A binder for this bacterial DUF2853 family protein must fit a site built from helices and loops, where acidic and basic side chains lie among aromatic and aliphatic ones. The chemical problem is to cover the nonpolar surface while supplying partners for the polar groups that lose their water. The binder here is a nanobody of 123 residues.

Target sequence: MAEDWAVDVKKYASDADEKAIAGIVRHCGIALQKRDSSLVSFSDKDEVARVRDNFLKKKLGLNSPDSELDQAISAVAAKMKGDRTKNRVTVYYLLAEHFGKLSTFI

Starting nanobody sequence: QVQLQESGGGLVQAGGSLRLSCTASGRTFDLFYMGWFRQAPGKDREFVAAINPSGGSTDNAGSVKGRFTISRDNAKNTVYLQMNSLKPEDTAVYYCAARGPGIRRSSEDYYYWGQGTQVTVSS

A model of the two together, with the target as the first chain:
Amino acid sequence: MAEDWAVDVKKYASDADEKAIAGIVRHCGIALQKRDSSLVSFSDKDEVARVRDNFLKKKLGLNSPDSELDQAISAVAAKMKGDRTKNRVTVYYLLAEHFGKLSTFI
Amino acid sequence: QVQLQESGGGLVQAGGSLRLSCTASGRTFDLFYMGWFRQAPGKDREFVAAINPSGGSTDNAGSVKGRFTISRDNAKNTVYLQMNSLKPEDTAVYYCAARGPGIRRSSEDYYYWGQGTQVTVSS
């Protein structure tokens, strides 16, 4: 089953890099096969902490203070506020773009 | 990806003014901290000014404080540098740059760069 994750990404980043999207899809792996794990809940403090610690710090290799990482997550959440559900691929794309780390996924 | 393009450079006499513009592609411009840098021949790239995403917080290098003002218009995806009381020492290529969170003065901390616009101040 192929889901076109690029459609939602391009709502926010119309010039989105298709190779980077594909790389983020590969990184998410089997999480994309279930609805709950393919979405990010910004009201869930444990989910936000996992995005900060596992994606931003570990995968992207960021050494920024937690306050800057949390600020970026909040900014992406605010940008996506018009969608009731937040696709994990889109959240990760916008965060990687925000920190200049899209090349990690190409 | 974010693409930046500067404009508004040129030749101006000392004491004069110029306004530089930098336009950004895409719909995520309002998430970025923006900066202006400059580079004179034979010198390192130097911080000029930076601005947060809302435009409410700015930082200016001491050498341009009181003379240059950074501002932004998020509806137009544009950041500006108003340069007043120009001096020959301000002659340089001016670069627009973007990064994620935080105002930073080091060029190494900015991820996206424009191609630059020449400003020449004659005495």
């Amino acid at each position: 089953m192929a889901e076109d994750w690029a459609v939602d990404v391009k709502k926010y980043a119309s010039d989105a890099d298709e190779k980077a999207i594909a790389g983020i899809v590969r990184h998410c792996g089997i999480a994309l096969q279930k609805r709950d794990s393919s979405l990010v809940s910004f009201s869930d403090k444990d989910e936000v902490a996992r995005v900060r610690d596992n994606f931003l710090k570990k995968k992207l290799g960021l050494n920024s203070p937690d306050s800057e990482l949390d600020q970026a997550i909040s900014a992406v959440a605010a940008k996506m506020k018009g969608d009731r559900t937040k696709n994990r691929v889109t959240v990760y794309y916008l965060l990687a773009e925000h920190f200049g780390k899209l090349s990690t996924f190409i | 990806q974010v693409q930046l393009q500067e404009s508004g450079g040129g030749l101006v006499q000392a004491g004069g003014s110029l306004r530089l513009s930098c336009t950004a592609s895409g719909r995520t411009f309002d998430l970025f901290y923006m900066g202006w840098f400059r580079q004179a021949p034979g010198k390192d790239r130097e911080f000029v000014a930076a601005i947060n995403p809302s435009g409410g917080s700015t930082d200016n290098a001491g050498s341009v404080k009181g003379r240059f003002t950074i501002s932004r218009d998020n509806a137009k995806n544009t950041v500006y540098l108003q340069m007043n009381s120009l001096k020959p020492e301000d002659t340089a290529v001016y670069y627009c740059a973007a990064r994620g969170p935080g105002i930073r003065r080091s060029s190494e901390d900015y991820y996206y760069w424009g191609q630059g616009t020449q400003v020449t101040v004659s005495s």

All structures and changes in binding described here are computed rather than measured. Residues are numbered sequentially along each chain, not by an antibody convention. Each variant is made from, and compared with, the best design so far, called the parent sequence.

## Variant 1: R27W

The R27W variant shows greatly reduced predicted binding. In CDR1, binder Arg27 hydrogen-bonds to the backbone of target Lys11, and its own backbone bonds to target Lys79. With tryptophan there is no reliable model of the complex, perhaps because a rigid ring cannot follow the path of a flexible, charged chain.

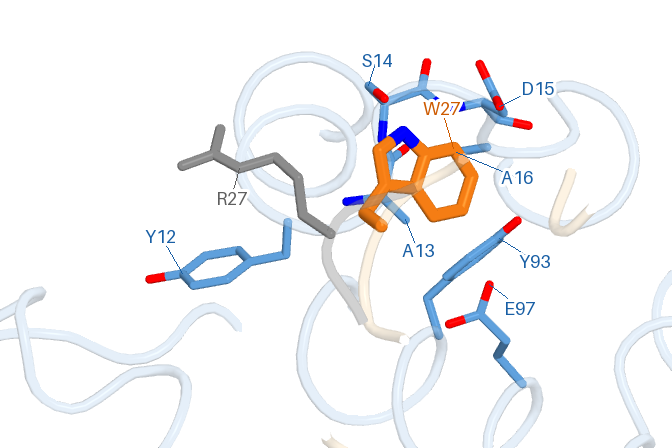
R27W laid onto the parent's pose, with the old side chain gray, the new one orange and target residues, including Tyr12, Asp15 and Glu97, blue. Only one of the repeated predictions is pictured each time, with dashes for its possible hydrogen bonds; only those that persist from model to model count as bonds in the text.

## Variant 2: G102F

Taken alone, G102F is predicted to bind about as tightly as the parent sequence and is not kept. Binder Gly102, in CDR3, has no consistent partner, whereas phenylalanine rests against target Ser67, Glu68 and Gln71. Binder Arg99 gains a salt bridge to target Glu68 and binder Tyr112 meets target Gly100, but binder Pro101 loses contact with target His98. Added contact evidently need not bring a net gain.

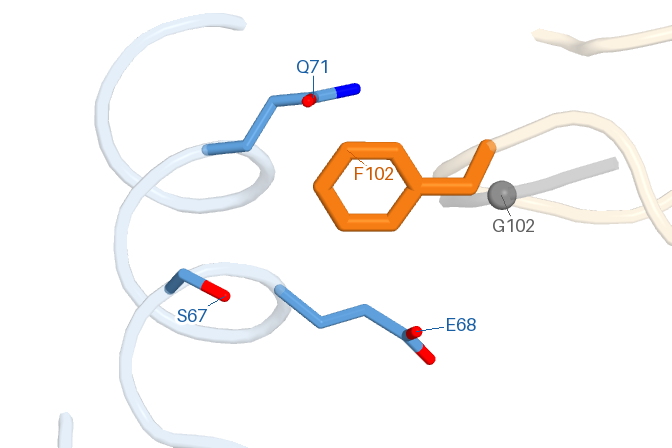
G102F beside target Ser67, Glu68 and Gln71.

## Variant 3: G100V

The binder with G100V is expected to fall far short of the parent sequence. Binder Gly100 makes a backbone-to-backbone hydrogen bond with target His98, and the valine variant cannot be placed with confidence. So close an approach of two main chains may leave no room for a side chain.

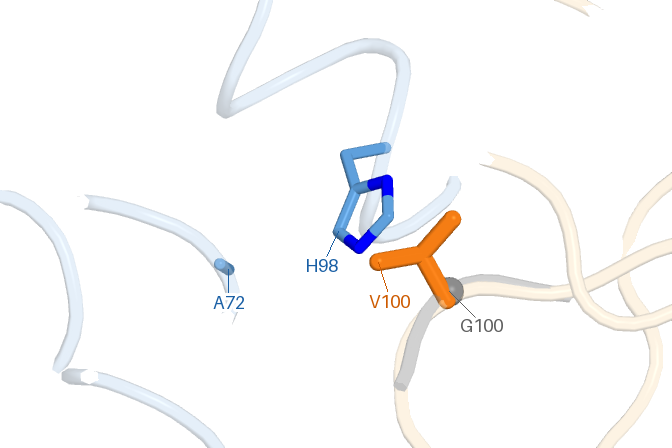
G100V superimposed on the parent's pose, with target Ala72 and His98.

## Variant 4: P101Y

P101Y gives a much worse binder in the prediction. Binder Pro101 nestles against target Glu68, His98 and Phe99, while tyrosine yields no dependable arrangement. Its large ring probably exceeds the space available.

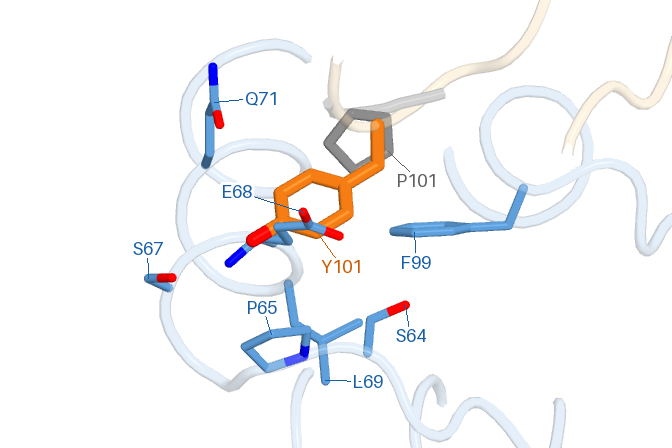
P101Y overlaid on the parent's pose, near target Glu68, Gln71 and Phe99.

## Variant 5: R27K+P101G

With R27K+P101G installed, the binder is predicted to be far superior, and it becomes the parent sequence. Binder Lys27 retains the backbone hydrogen bond to target Lys79 but lacks arginine's bond to target Lys11. Binder Gly101 exchanges proline's packing for a backbone hydrogen bond to target His98. Glycine has the amide hydrogen and flexibility that proline lacks, which may help the loop settle, but neither mutation is tested alone.

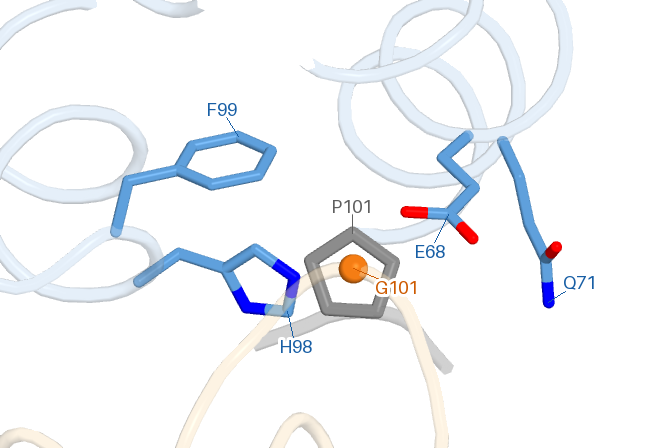
P101G with target Glu68, Gln71, His98 and Phe99.

## Variant 6: Y111L

Computed against the parent sequence, Y111L is strongly negative for binding. Binder Tyr111, in CDR3, lies against target Phe99 and Gly100, and with leucine the binding mode becomes uncertain. Leucine is hydrophobic too, so the broad, flat ring may be what suits this surface.

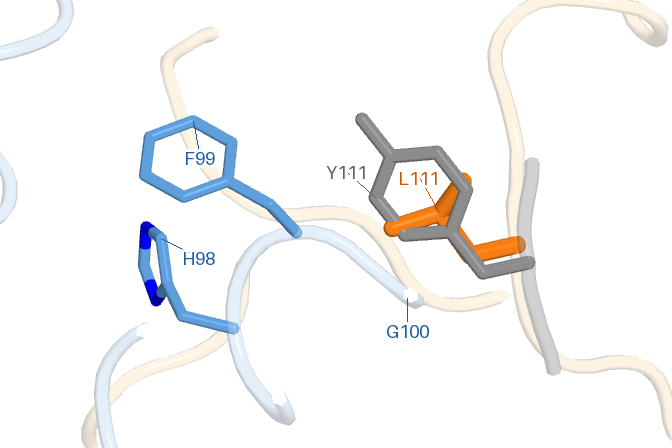
Y111L near target His98, Phe99 and Gly100.

## Variant 7: G26S

The G26S variant shows improved predicted binding and is carried forward. Binder Gly26 only grazes target Ser14 and Asp15, and serine lightly brushes target Tyr12, Ala13, Asp15 and Glu97. Nearby, binder Thr28 gains packing against target Ala13. The benefit may therefore be indirect, arising from a small adjustment of CDR1.

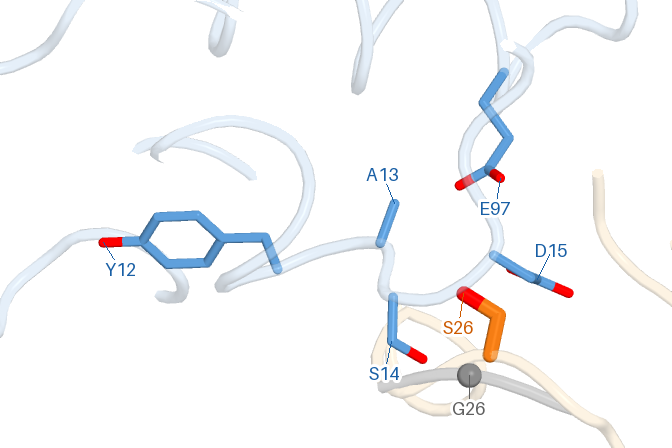
G26S among target Tyr12, Ala13, Ser14, Asp15 and Glu97.

## Variant 8: G100A

On its own, G100A is expected to bind far less tightly than the parent sequence. Binder Gly100 pairs with the backbone of target His98, and even an added methyl group leaves no convincing complex. Together with the valine result, this suggests either a very tight space or a backbone conformation that only glycine readily adopts.

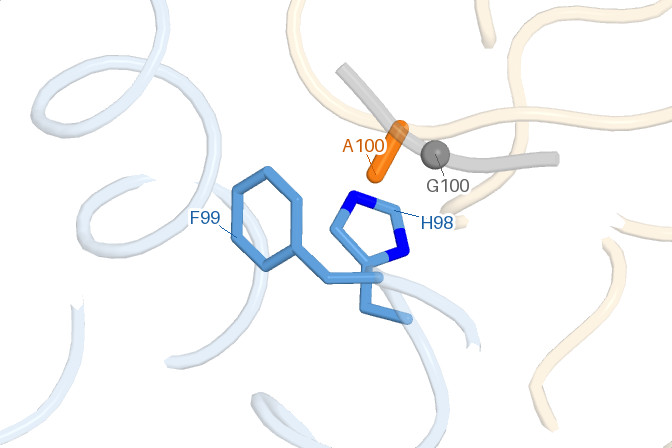
G100A in the binder, beside target His98 and Phe99.

## Variant 9: G102H+Y112T

The binder with G102H+Y112T is predicted to underperform the parent sequence by a wide margin. Binder Gly102 has no steady contact to lose, but binder Tyr112 leans on target Glu97 and hydrogen-bonds to its backbone. The variant has no well-defined placement. Threonine may be too short to replace tyrosine, although the histidine could also contribute.

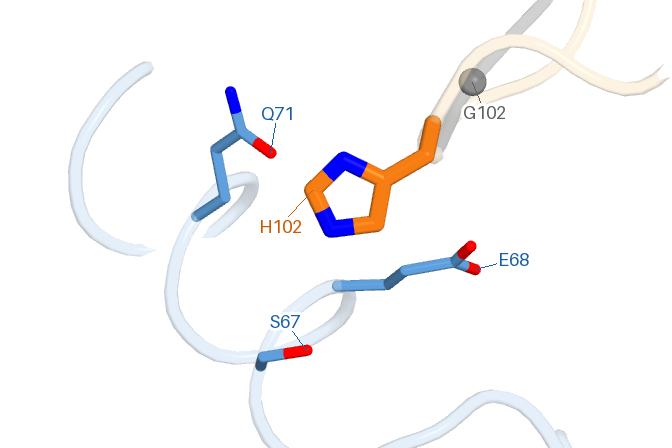
G102H near target Ser67, Glu68 and Gln71.

## Variant 10: S26G+G101W

S26G+G101W makes a far worse binder in the model. It removes the light contacts of binder Ser26 and adds bulk where binder Gly101 bonds to target His98, and no reliable complex results. Only the tryptophan distinguishes this sequence from variant 5, which does dock, so crowding at position 101 is a likely cause.

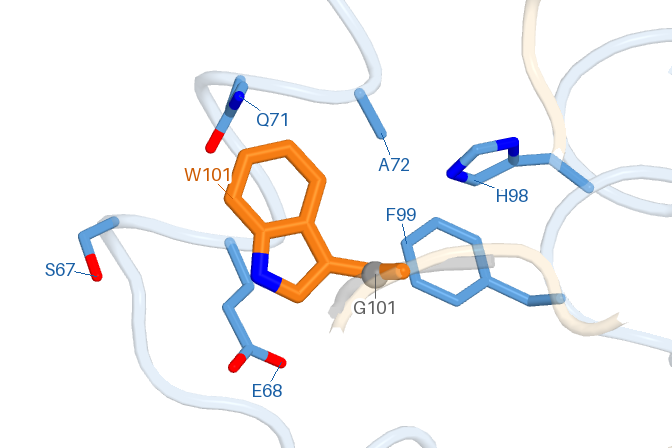
G101W laid onto the parent's pose, near target Glu68, Gln71, His98 and Phe99.

## Variant 11: T28F

With T28F installed, the binder is expected to be markedly inferior. Binder Thr28 touches target Ala13 and hydrogen-bonds to target Glu97, whereas phenylalanine lies against target Tyr12, Lys79 and Leu94. Binder Gln1 gains a backbone bond to target Glu97, but binder Gln1 and Ser25 lose their bonds to target Asp15, and binder Lys27 loses its bond to target Lys79. The ring seems to gain its packing by displacing a more valuable polar network.

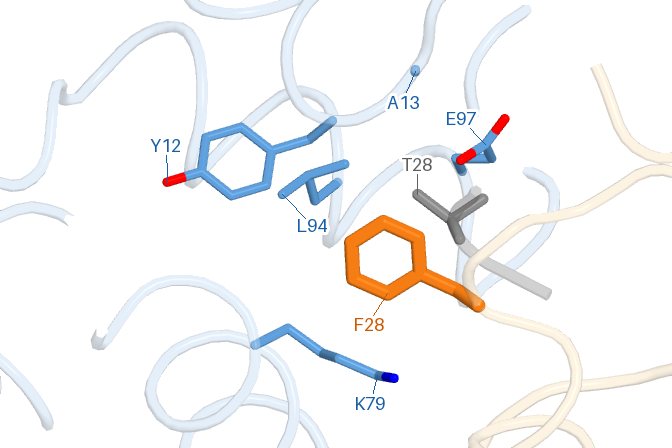
T28F with target Tyr12, Ala13, Lys79, Leu94 and Glu97.

## Variant 12: D30A+F32Y

Relative to the parent sequence, the computed effect of D30A+F32Y on binding is sharply negative. Binder Asp30 forms a salt bridge with target Lys79, and binder Phe32 sits against target Glu97 and His98. The variant cannot be docked reliably. The lost charge, a poorly accommodated hydroxyl or both could be responsible.

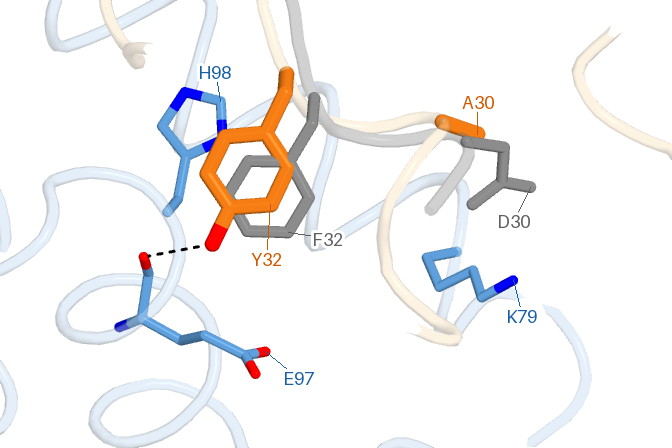
D30A+F32Y beside target Lys79, Glu97 and His98.

## Variant 13: S26I

The S26I variant shows much weaker predicted binding. Where binder Ser26 only skims the surface, isoleucine presses against target Glu97. Binder Val2 loses its own contact with that glutamate, and binder Gln1 and Ser25 lose their hydrogen bonds to target Asp15. The branched side chain probably pushes the binder's N-terminus out of position.

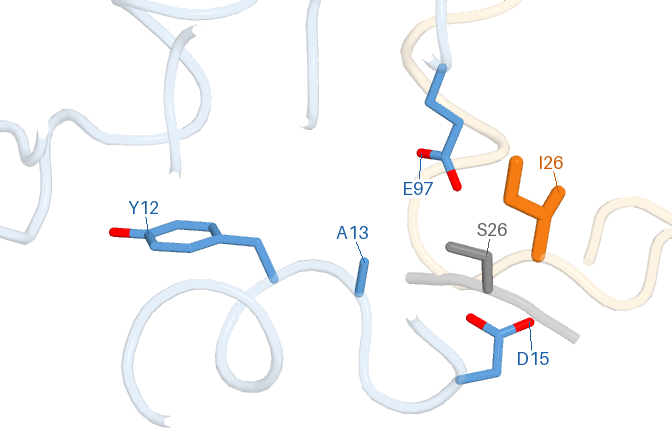
S26I with target Tyr12, Ala13, Asp15 and Glu97.

## Variant 14: Y33F

Taken alone, Y33F is predicted to bind more tightly than the parent sequence, which it replaces. Binder Tyr33 hydrogen-bonds to target Gln71 in the starting design but scarcely reaches it in the parent sequence. Phenylalanine, which lacks the hydroxyl, has no lasting target contact. The contacts do not explain this gain.

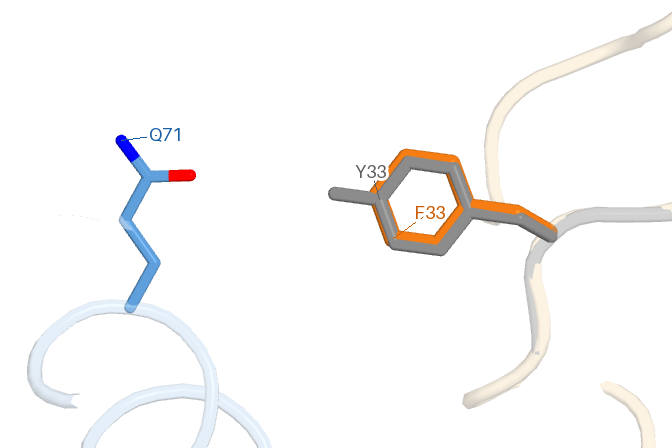
Y33F and target Gln71.

## Variant 15: S26L+Y111I

The binder with S26L+Y111I trails far behind the parent sequence in predicted binding. Binder Ser26 lightly touches target Ala13 and Asp15, and binder Tyr111 covers target Phe99 and Gly100. With both replaced, no trustworthy complex emerges. Each mutation resembles an earlier unfavorable aliphatic substitution, but their effects cannot be separated here.

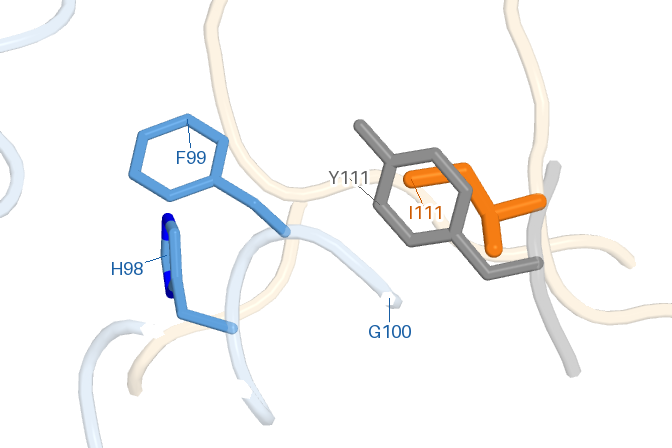
Y111I near target His98, Phe99 and Gly100.

## Variant 16: G101R

G101R yields a much poorer binder by computation. Binder Gly101 bonds through its backbone to target His98, while the arginine variant has no assured position on the target. Although target Glu68 offers an opposite charge nearby, bulk appears to dominate, as with tyrosine and tryptophan.

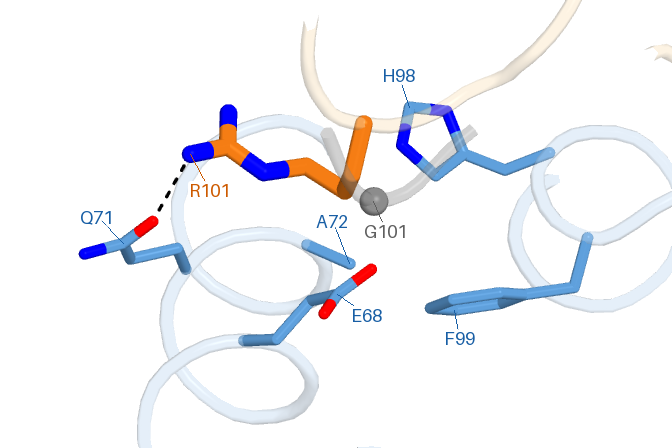
G101R with target Glu68, Gln71, Ala72, His98 and Phe99.

## Variant 17: T28R

With T28R installed, the binder is predicted to be far inferior. Binder Thr28 contacts target Ala13 and Glu97, and arginine gives no credible docking, although it could in principle pair with the glutamate. Like phenylalanine, it may be too large, and target Lys79 may also repel it.

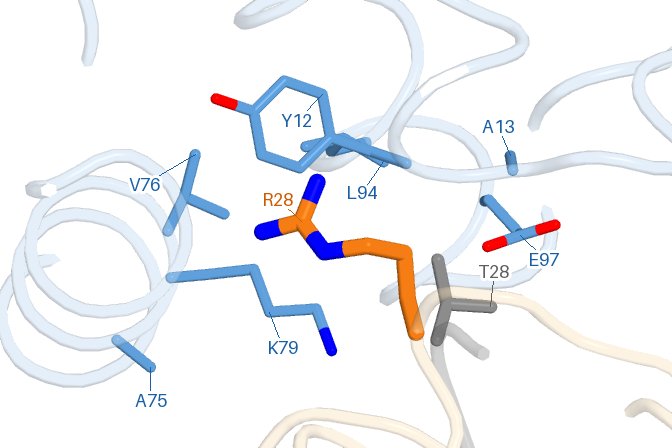
T28R overlaid on the parent's pose, near target Tyr12, Ala13, Lys79 and Glu97.

## The resulting design and its interface

The best design overall is variant 14, which carries G26S+R27K+Y33F+P101G. It is predicted to bind far better than the starting nanobody, and its interface is modelled with confidence.

Final sequence: QVQLQESGGGLVQAGGSLRLSCTASSKTFDLFFMGWFRQAPGKDREFVAAINPSGGSTDNAGSVKGRFTISRDNAKNTVYLQMNSLKPEDTAVYYCAARGGGIRRSSEDYYYWGQGTQVTVSS

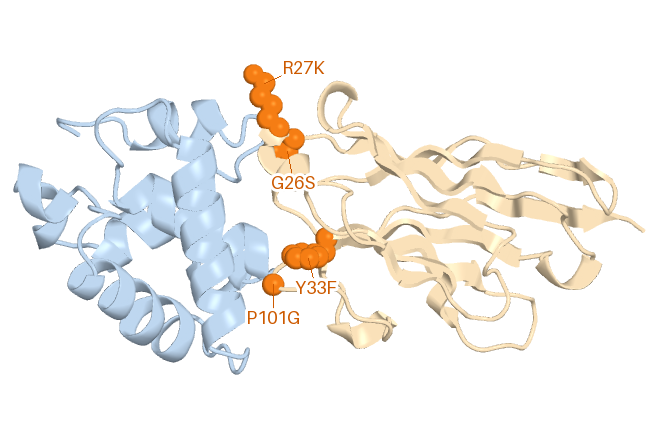
The final complex, with the target pale blue, the binder pale orange and the side chains that differ from the start as orange spheres.

The predictions favor a CDR3 whose backbone lies close to target His98, with glycine at binder positions 100 and 101. Around this pair, they favor aromatic Tyr111 against target Phe99 and Gly100. The best design also retains binder Tyr112, bonded to the backbone of target Glu97, and binder Phe32, against target Glu97 and His98. Binder Leu31 packs with target Ala75 and Lys79, and salt bridges join binder Asp30 to target Lys79 and binder Arg104 to target Glu68. These last five binder residues are never varied alone, so their individual worth is uncertain.

In CDR1, the predictions favor small polar side chains, Ser26 and Thr28, which leave intact the bonds from binder Gln1 and Ser25 to target Asp15. Binder position 27 accommodates a flexible basic residue, and position 33 does better with phenylalanine than with tyrosine. The changes to avoid, according to the models, are even a small side chain at 100, bulk at 26, 28 or 101, tryptophan at 27 and an aliphatic replacement for the ring at 111.